Student: What is the starting design, and how does it sit on its target?

Tutor: It is a helical minibinder of 82 residues, directed at the large ribosomal subunit protein uL22 from Spirochaetota. All structures here, and all judgments of whether a mutation strengthens, weakens or preserves binding, are computed rather than measured.

Student: The target sequence is: MEAKKGYKAFAKNLPMSPFKIRPIADNIRRKPYSEAIAILENLPNKGAKFLKKVIQSAAANALNQNNMLDEDSLYIKELMVDGGPIQKRMWPRSRGRADRLLKRSSHISVVVEEIGAGE

The starting binder is: MTSLEYYEKVTARMKAALEKNLDALFDLARELAQDPVFRAYAKKQGGGVSELLGDFLYDALYGREFSEEEQAKFDALVEELQ

This is the structural model for those sequences.
């Protein structure tokens, strides 16, 4: 009996709406790690940078826990983007104070796994 | 069309409308609120239509100073989109 080797990373309270991150995450879910990173590096979106950092953390955890792995042997098994607590909608204050618009926060959970590990 | 492509299309439309004027941006938001494609997209993204529109509007308007008249128009729009 061998448990599947999932290597995880998590980013909490990122200052970006899940609506900005989810469409990018959809583009890379279930892809090989190297392909996902290449896709994210070619996107100008700030959300791509958040996803890249979390995915890289998961890969680093994998390499630290099993030094026989390399990045080319990993894929994005799970990628979850959740919203933080639902807040009251906060619209710009009266004139002169629009810069305090509250942003919804996001949480990103990543699991990378060795390609073919669960076969 | 991928979710990312659609999101970027709406973002570009919002930016183009704002380049004309604030009223054009608000009219676009009203149009999208009733657009069946936009409404279906909001459902697929796990949120409500007004929540998704608010997110697009906040992004487009971040850092912008409103006059008293502009603020009143924005507040009215927000109530309409509830």
């Amino acid at each position: 009996m061998e448990a599947k080797k999932g290597y995880k990373a998590f980013a909490k309270n990122l200052p970006m709406s899940p609506f900005k991150i989810r469409p990018i995450a959809d583009n890379i879910r279930r892809k090989p790690y190297s392909e996902a990173i290449a896709i994210l590096e070619n996107l100008p979106n700030k959300g791509a940078k958040f996803l890249k950092k979390v995915i890289q953390s998961a890969a680093a955890n994998a390499l630290n826990q099993n030094n026989m792995l390399d990045e080319d042997s990993l894929y994005i098994k799970e990628l979850m983007v959740d919203g933080g607590p639902i807040q009251k909608r906060m619209w710009p204050r009266s004139r002169g104070r629009a810069d305090r618009l509250l942003k919804r926060s996001s949480h990103i959970s990543v699991v990378v796994e060795e390609i073919g590990a669960g076969e | 069309m991928t979710s990312l492509e659609y999101y970027e299309k709406v973002t570009a439309r919002m930016k183009a409308a704002l380049e004309k004027n604030l009223d054009a941006l608000f009219d676009l938001a009203r149009e999208l609120a009733q657009d069946p494609v936009f409404r279906a997209y909001a459902k697929k993204q796990g949120g409500g239509v007004s929540e998704l529109l608010g997110d697009f509007l906040y992004d487009a308007l971040y850092g912008r100073e409103f006059s008293e008249e502009e603020q009143a128009k924005f507040d009215a729009l927000v109530e309409e989109l509830q």

Which parts meet?

Tutor: Binder helices 1, 3 and 4 gather around the target helix bearing F19, K20 and P23. Further along, binder helices 4 and 5 and the loop between them meet the target stretch from W91 to R104.

Student: What about Q71R? In helix 5, the binder's Q71 hydrogen-bonds to the backbone of target P92 and rests against S94.

Tutor: It is predicted to impair binding. No reliable pose emerges, so its contacts are unknown. This target stretch is rich in arginine, and another positive charge may be repelled.

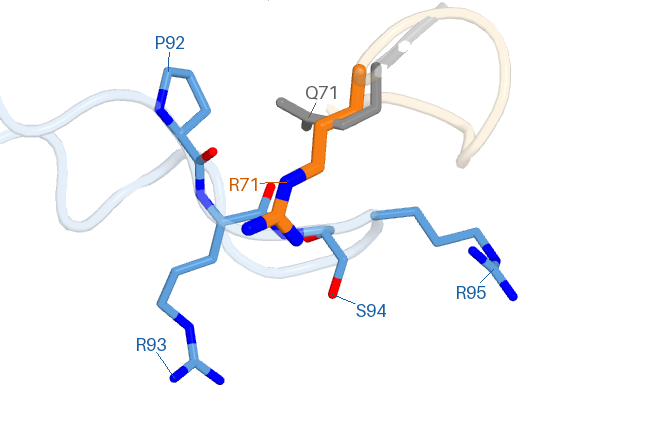
Q71R laid onto the starting pose near target P92, R93, S94 and R95, with the old side chain gray, the new one orange and target residues blue. The close-ups each come from a single predicted structure, whose polar contacts are dashed; the text counts only contacts that most of the models share.

Student: And E51A+D55N, in helix 4? Both original residues touch target F19 and form salt bridges with R104, and D55 hydrogen-bonds to S17.

Tutor: The pair is predicted to be damaging, and the binder's placement becomes uncertain. Removing both negative charges beside R104 is a plausible cause, though their effects cannot be separated.

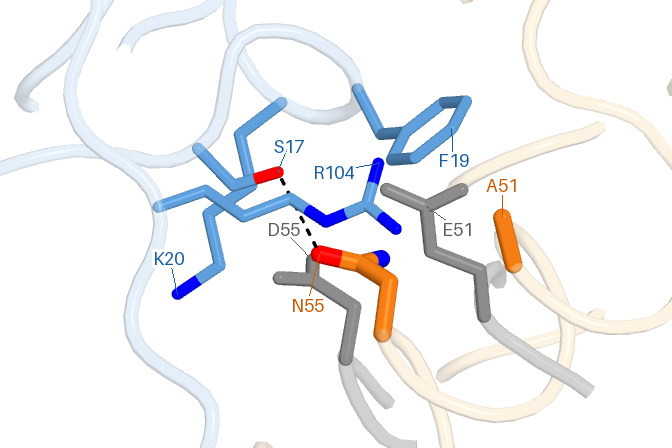
E51A+D55N beside target S17, F19, K20 and R104.

Student: Y58I+D59W is also in helix 4. Y58 lies against target W91 and L101, while D59 pairs with K20.

Tutor: This variant is predicted to impair binding severely, with no trustworthy pose. It gives up both a broad aromatic surface and a salt bridge, and either loss could matter.

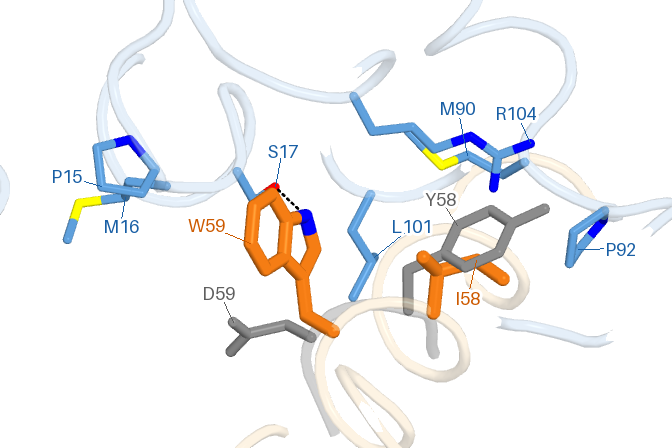
Y58I+D59W amid target residues including S17, P92, L101 and R104.

Student: How does G47M fare? That binder loop glycine only grazes target F19.

Tutor: It is predicted to be very damaging, and the complex cannot be modelled with confidence. Methionine may crowd F19, or the loop may need backbone angles that glycine adopts most easily.

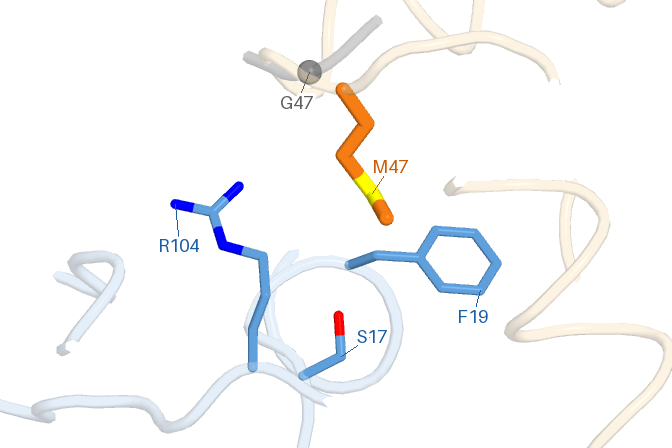
G47M near target S17, F19 and R104.

Student: Take Q34G+Q45Y. Q34, in helix 2, has no stable target contact. Q45, in helix 3, touches target F19 and makes a backbone hydrogen bond with R22.

Tutor: Together they are predicted to impair binding, leaving the pose unresolved. Glycine could destabilize helix 2, or the rigid tyrosine ring could fit poorly beside F19.

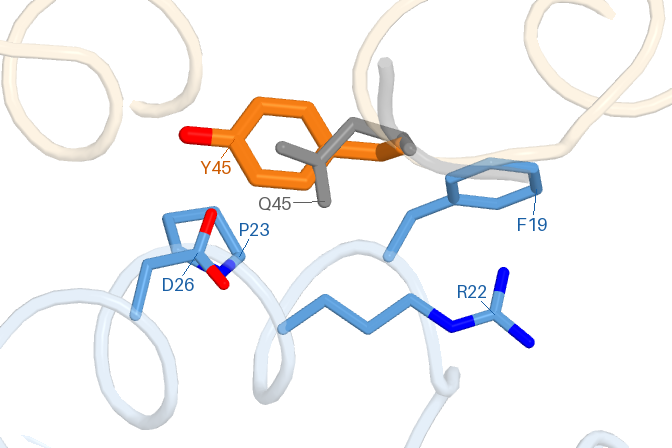
Q45Y beside target F19, R22, P23 and D26.

Student: What happens with L4H? The helix 1 leucine nestles against target P23, I24 and L43.

Tutor: The swap is predicted to be damaging and yields no dependable pose. Those three target residues form a nonpolar patch, which probably suits leucine better than a polar ring.

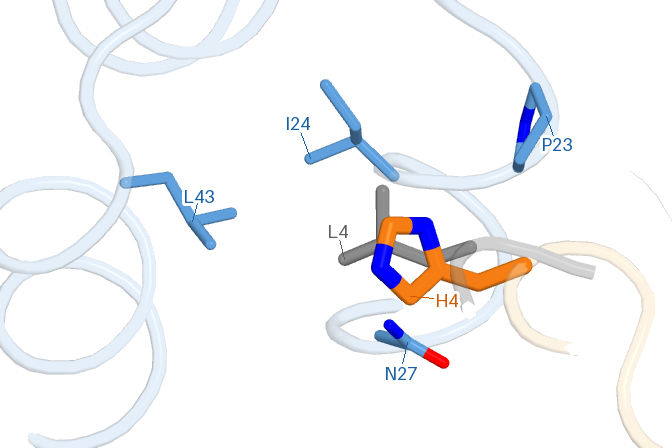
L4H facing target P23, I24, N27 and L43.

Student: And E8Y+L52F? E8, in helix 1, hydrogen-bonds to target N45, and L52, in helix 4, sits against F19.

Tutor: This combination is predicted to impair binding, without a clear placement. Phenylalanine may be too bulky beside F19, but the tyrosine could also be responsible.

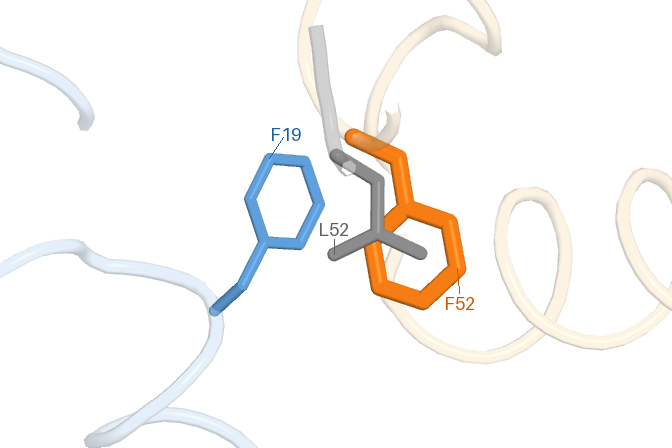
L52F next to target F19.

Student: L52I+F74Y changes that same leucine, along with the helix 5 phenylalanine that contacts target W91 and P92.

Tutor: It is predicted to be highly damaging, with no convincing pose. Although both swaps look conservative, isoleucine branches closer to the backbone and tyrosine adds a hydroxyl that needs a partner. Either might disturb close packing.

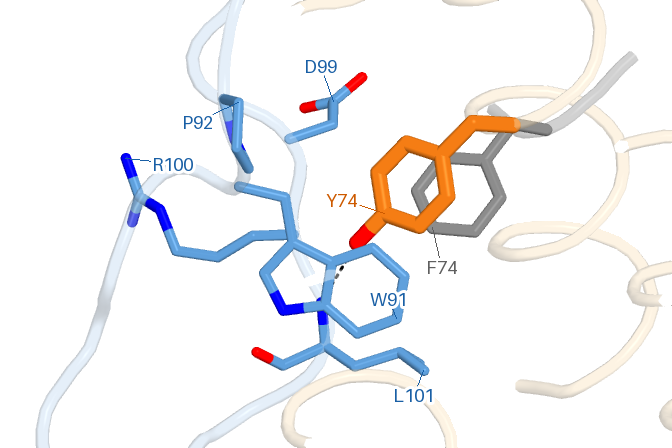
F74Y among target W91, P92, D99, R100 and L101.

Student: What about Q45M, at the glutamine that meets target F19 and R22?

Tutor: It is predicted to improve binding and becomes the baseline, the design that subsequent mutations are made on and compared with. M45 keeps the F19 contact and the backbone hydrogen bond with R22, and also reaches P23. A flexible, nonpolar chain probably suits these rings, enough to outweigh binder Q71 leaving S94 and F74 leaving P92.

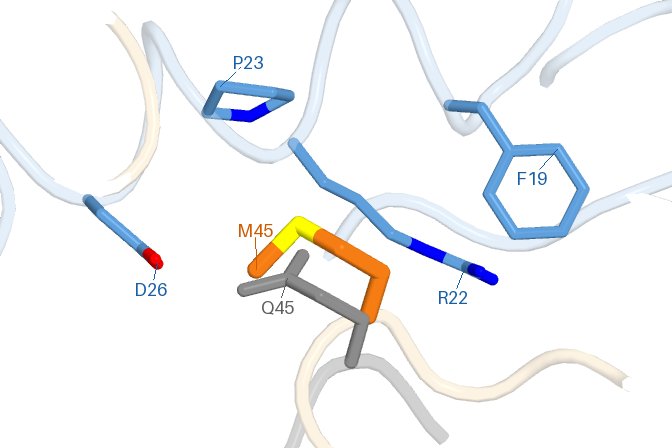
Q45M beside target F19, R22, P23 and D26.

Student: How about M14I? This helix 1 methionine makes no lasting contact with the target.

Tutor: It is predicted to improve binding greatly and joins Q45M in the baseline. I14 has no lasting contact either, but the pose shifts: binder L61 meets target W91, and Y62 leaves D99. Altered packing within the binder might be responsible, though the contacts alone do not explain the gain.

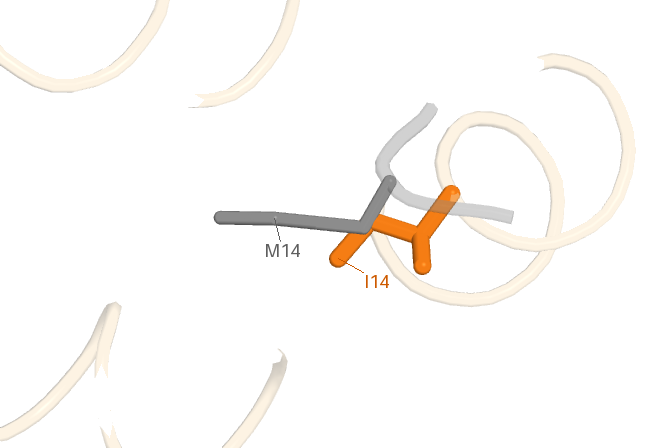
M14I, with no target residue close enough to be drawn.

Student: And E8G? In this baseline, E8 only brushes target N45.

Tutor: That is predicted to impair binding. G8 has no persistent target contact, while binder Y62 picks up M90. Such small changes explain little, though glycine may make helix 1 less stable.

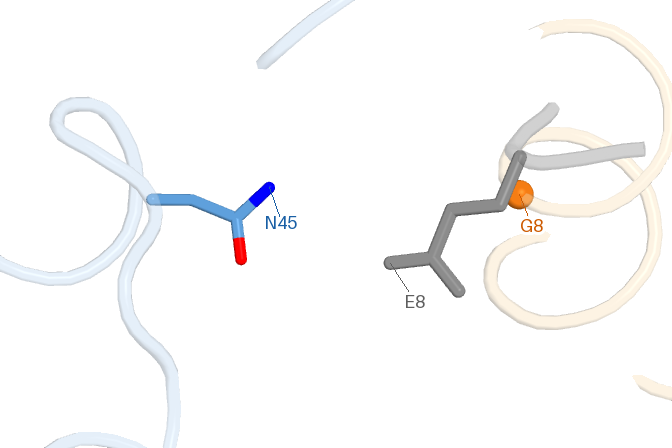
E8G near target N45.

Student: D59E lengthens the aspartate that forms a salt bridge with target K20. What follows?

Tutor: It is predicted to be strongly damaging. E59 still pairs with K20, but the pose moves. Binder K44 and D55 gain salt bridges with target D26 and R104, while L61 loses W91 and F74 loses both W91 and L101. The extra length may displace the binder, costing nonpolar packing that the new charge pairs do not replace.

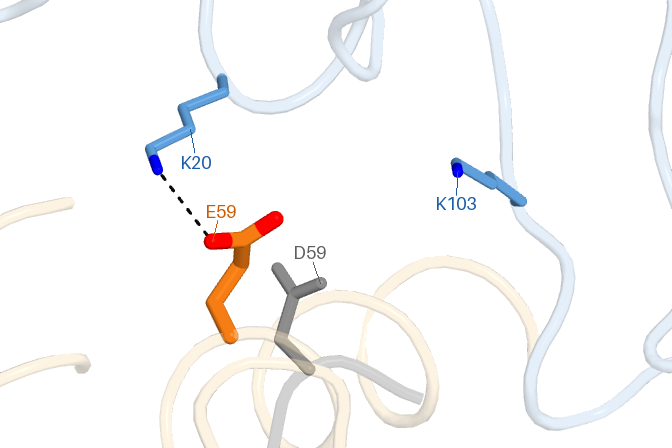
D59E with target K20 and K103.

Student: What of G54A, at a helix 4 glycine that just skims target L101?

Tutor: It is predicted to be tolerated, with essentially no change, and is not carried forward. The new methyl meets target W91, but the binder shifts and its Y58 loses K103. The gain and loss may cancel.

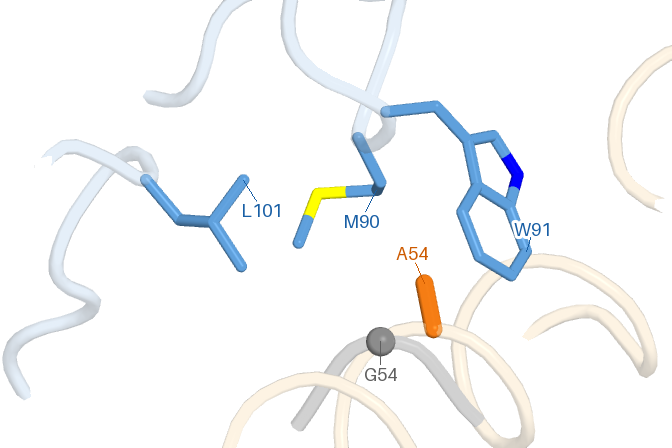
G54A near target M90, W91 and L101.

Student: Consider E8Y+F66Y. E8 is only lightly in touch with target N45, as is the loop residue F66 with W91.

Tutor: The two together are predicted to impair binding. Y8 hydrogen-bonds to N45 and Y66 rests on W91, while in a shifted pose binder D55 pairs with K20 and F74 loses L101. That last loss may matter, but the contacts give no clear explanation, and neither mutation can be singled out.

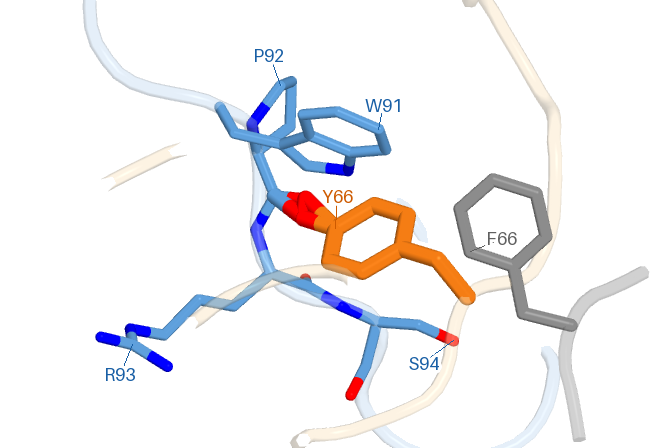
F66Y beside target W91, P92, R93 and S94.

Student: And E51I? The glutamate lies against target F19 and pairs with R104.

Tutor: It is predicted to be damaging. I51 touches both residues but cannot form the salt bridge, and binder F74 loses W91. As with E51A+D55N, this suggests that negative charge near R104 is useful.

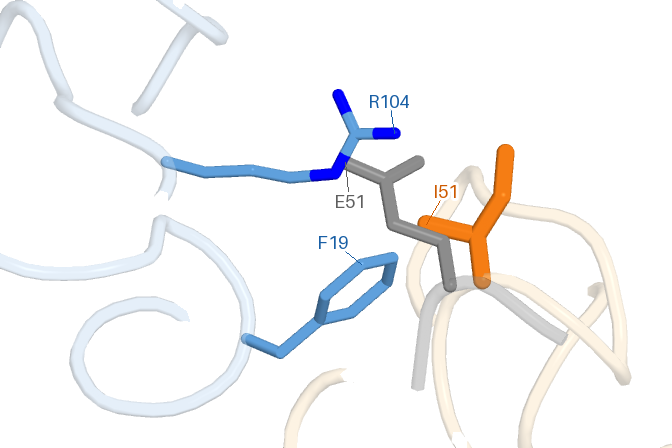
E51I with target F19 and R104.

Student: What does L4R+Y41R do? L4 covers target P23, I24 and L43, and Y41, in helix 3, has a glancing contact with P23.

Tutor: It is predicted to impair binding sharply, and no credible pose is found. A charge on that nonpolar patch is probably costly, consistent with L4H, although Y41R may contribute.

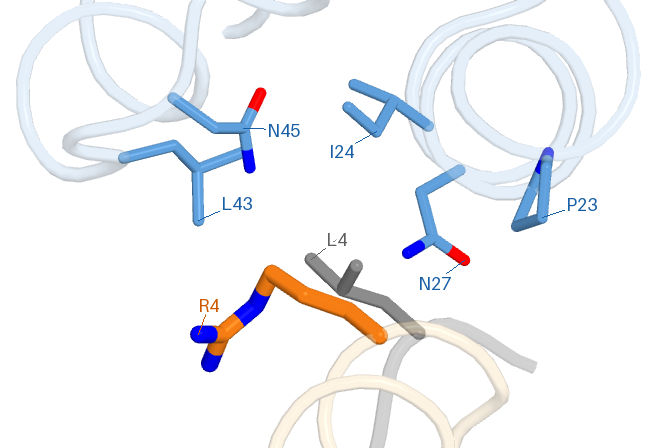
L4R facing target P23, I24, N27, L43 and N45.

Student: S3R+E8K is all in helix 1. S3 touches target P23 and hydrogen-bonds to D26, while E8 sits at the edge of N45.

Tutor: This pair is predicted to be very damaging, and where the binder sits is unclear. Arginine may not fit where serine does, or the added positive charge may be unwelcome on this basic target.

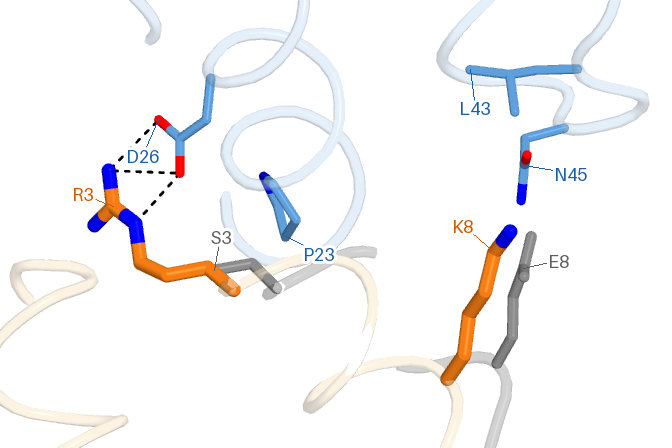
S3R+E8K near target P23, D26, L43 and N45.

Student: And K9M+V78W, in helices 1 and 5? Neither original residue keeps a steady hold on the target in this baseline.

Tutor: The pair is predicted to be advantageous and enters the baseline. M9 stays off the interface, whereas W78 lies against target R100 and L101. Binder E79 gains a salt bridge with R100, and F74 loses W91. Tryptophan's broad ring plausibly suits both the leucine and the arginine's long chain, but K9M could also help.

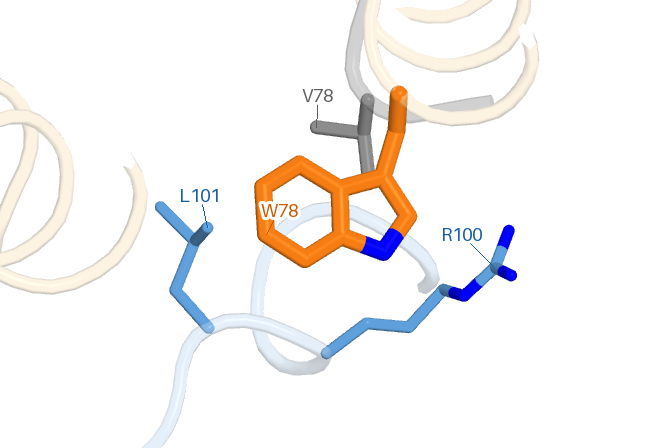
V78W against target R100 and L101.

Student: Which design comes out best overall?

Tutor: The one carrying K9M+M14I+Q45M+V78W. It is predicted to improve binding greatly over the start, and its interface is modelled with confidence.

Its sequence is: MTSLEYYEMVTARIKAALEKNLDALFDLARELAQDPVFRAYAKKMGGGVSELLGDFLYDALYGREFSEEEQAKFDALWEELQ

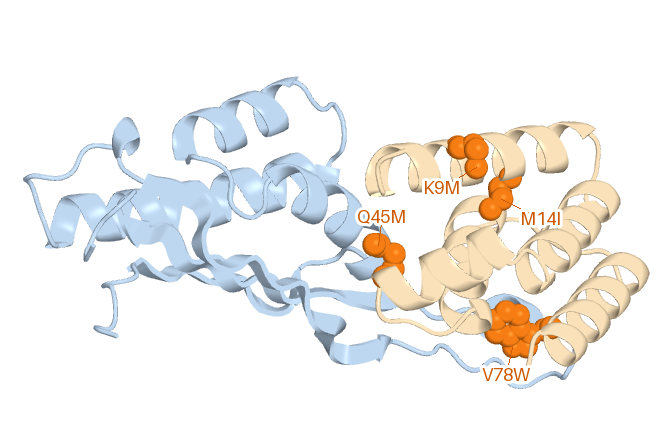
The whole final complex, with the target pale blue, the binder pale orange and side chains that differ from the start as orange spheres.

Student: So what does this target want from a binder?

Tutor: The predictions favor nonpolar cover on two target surfaces. On the first, around F19, P23, I24 and L43, they favor binder L4 and flexible M45, with Y7 and L52 alongside. On the second, around R97 to K103, the best design places the aromatic Y58, F66, F74 and W78, though the evidence for each comes from paired mutations.

They also favor acidic binder residues facing the target's positive charges: E51 and D55 near R104, E79 near R100, and the short D59 at K20. Away from the interface, isoleucine is favored at binder position 14, and small S3 remains beside target D26.

The predictions argue against polar or charged residues at binder position 4, bulk at 47, a longer acid at 59 and replacing E8 or L52 in the ways tried. They also discourage removing the acids near target R104 or adding positive charge at the interface.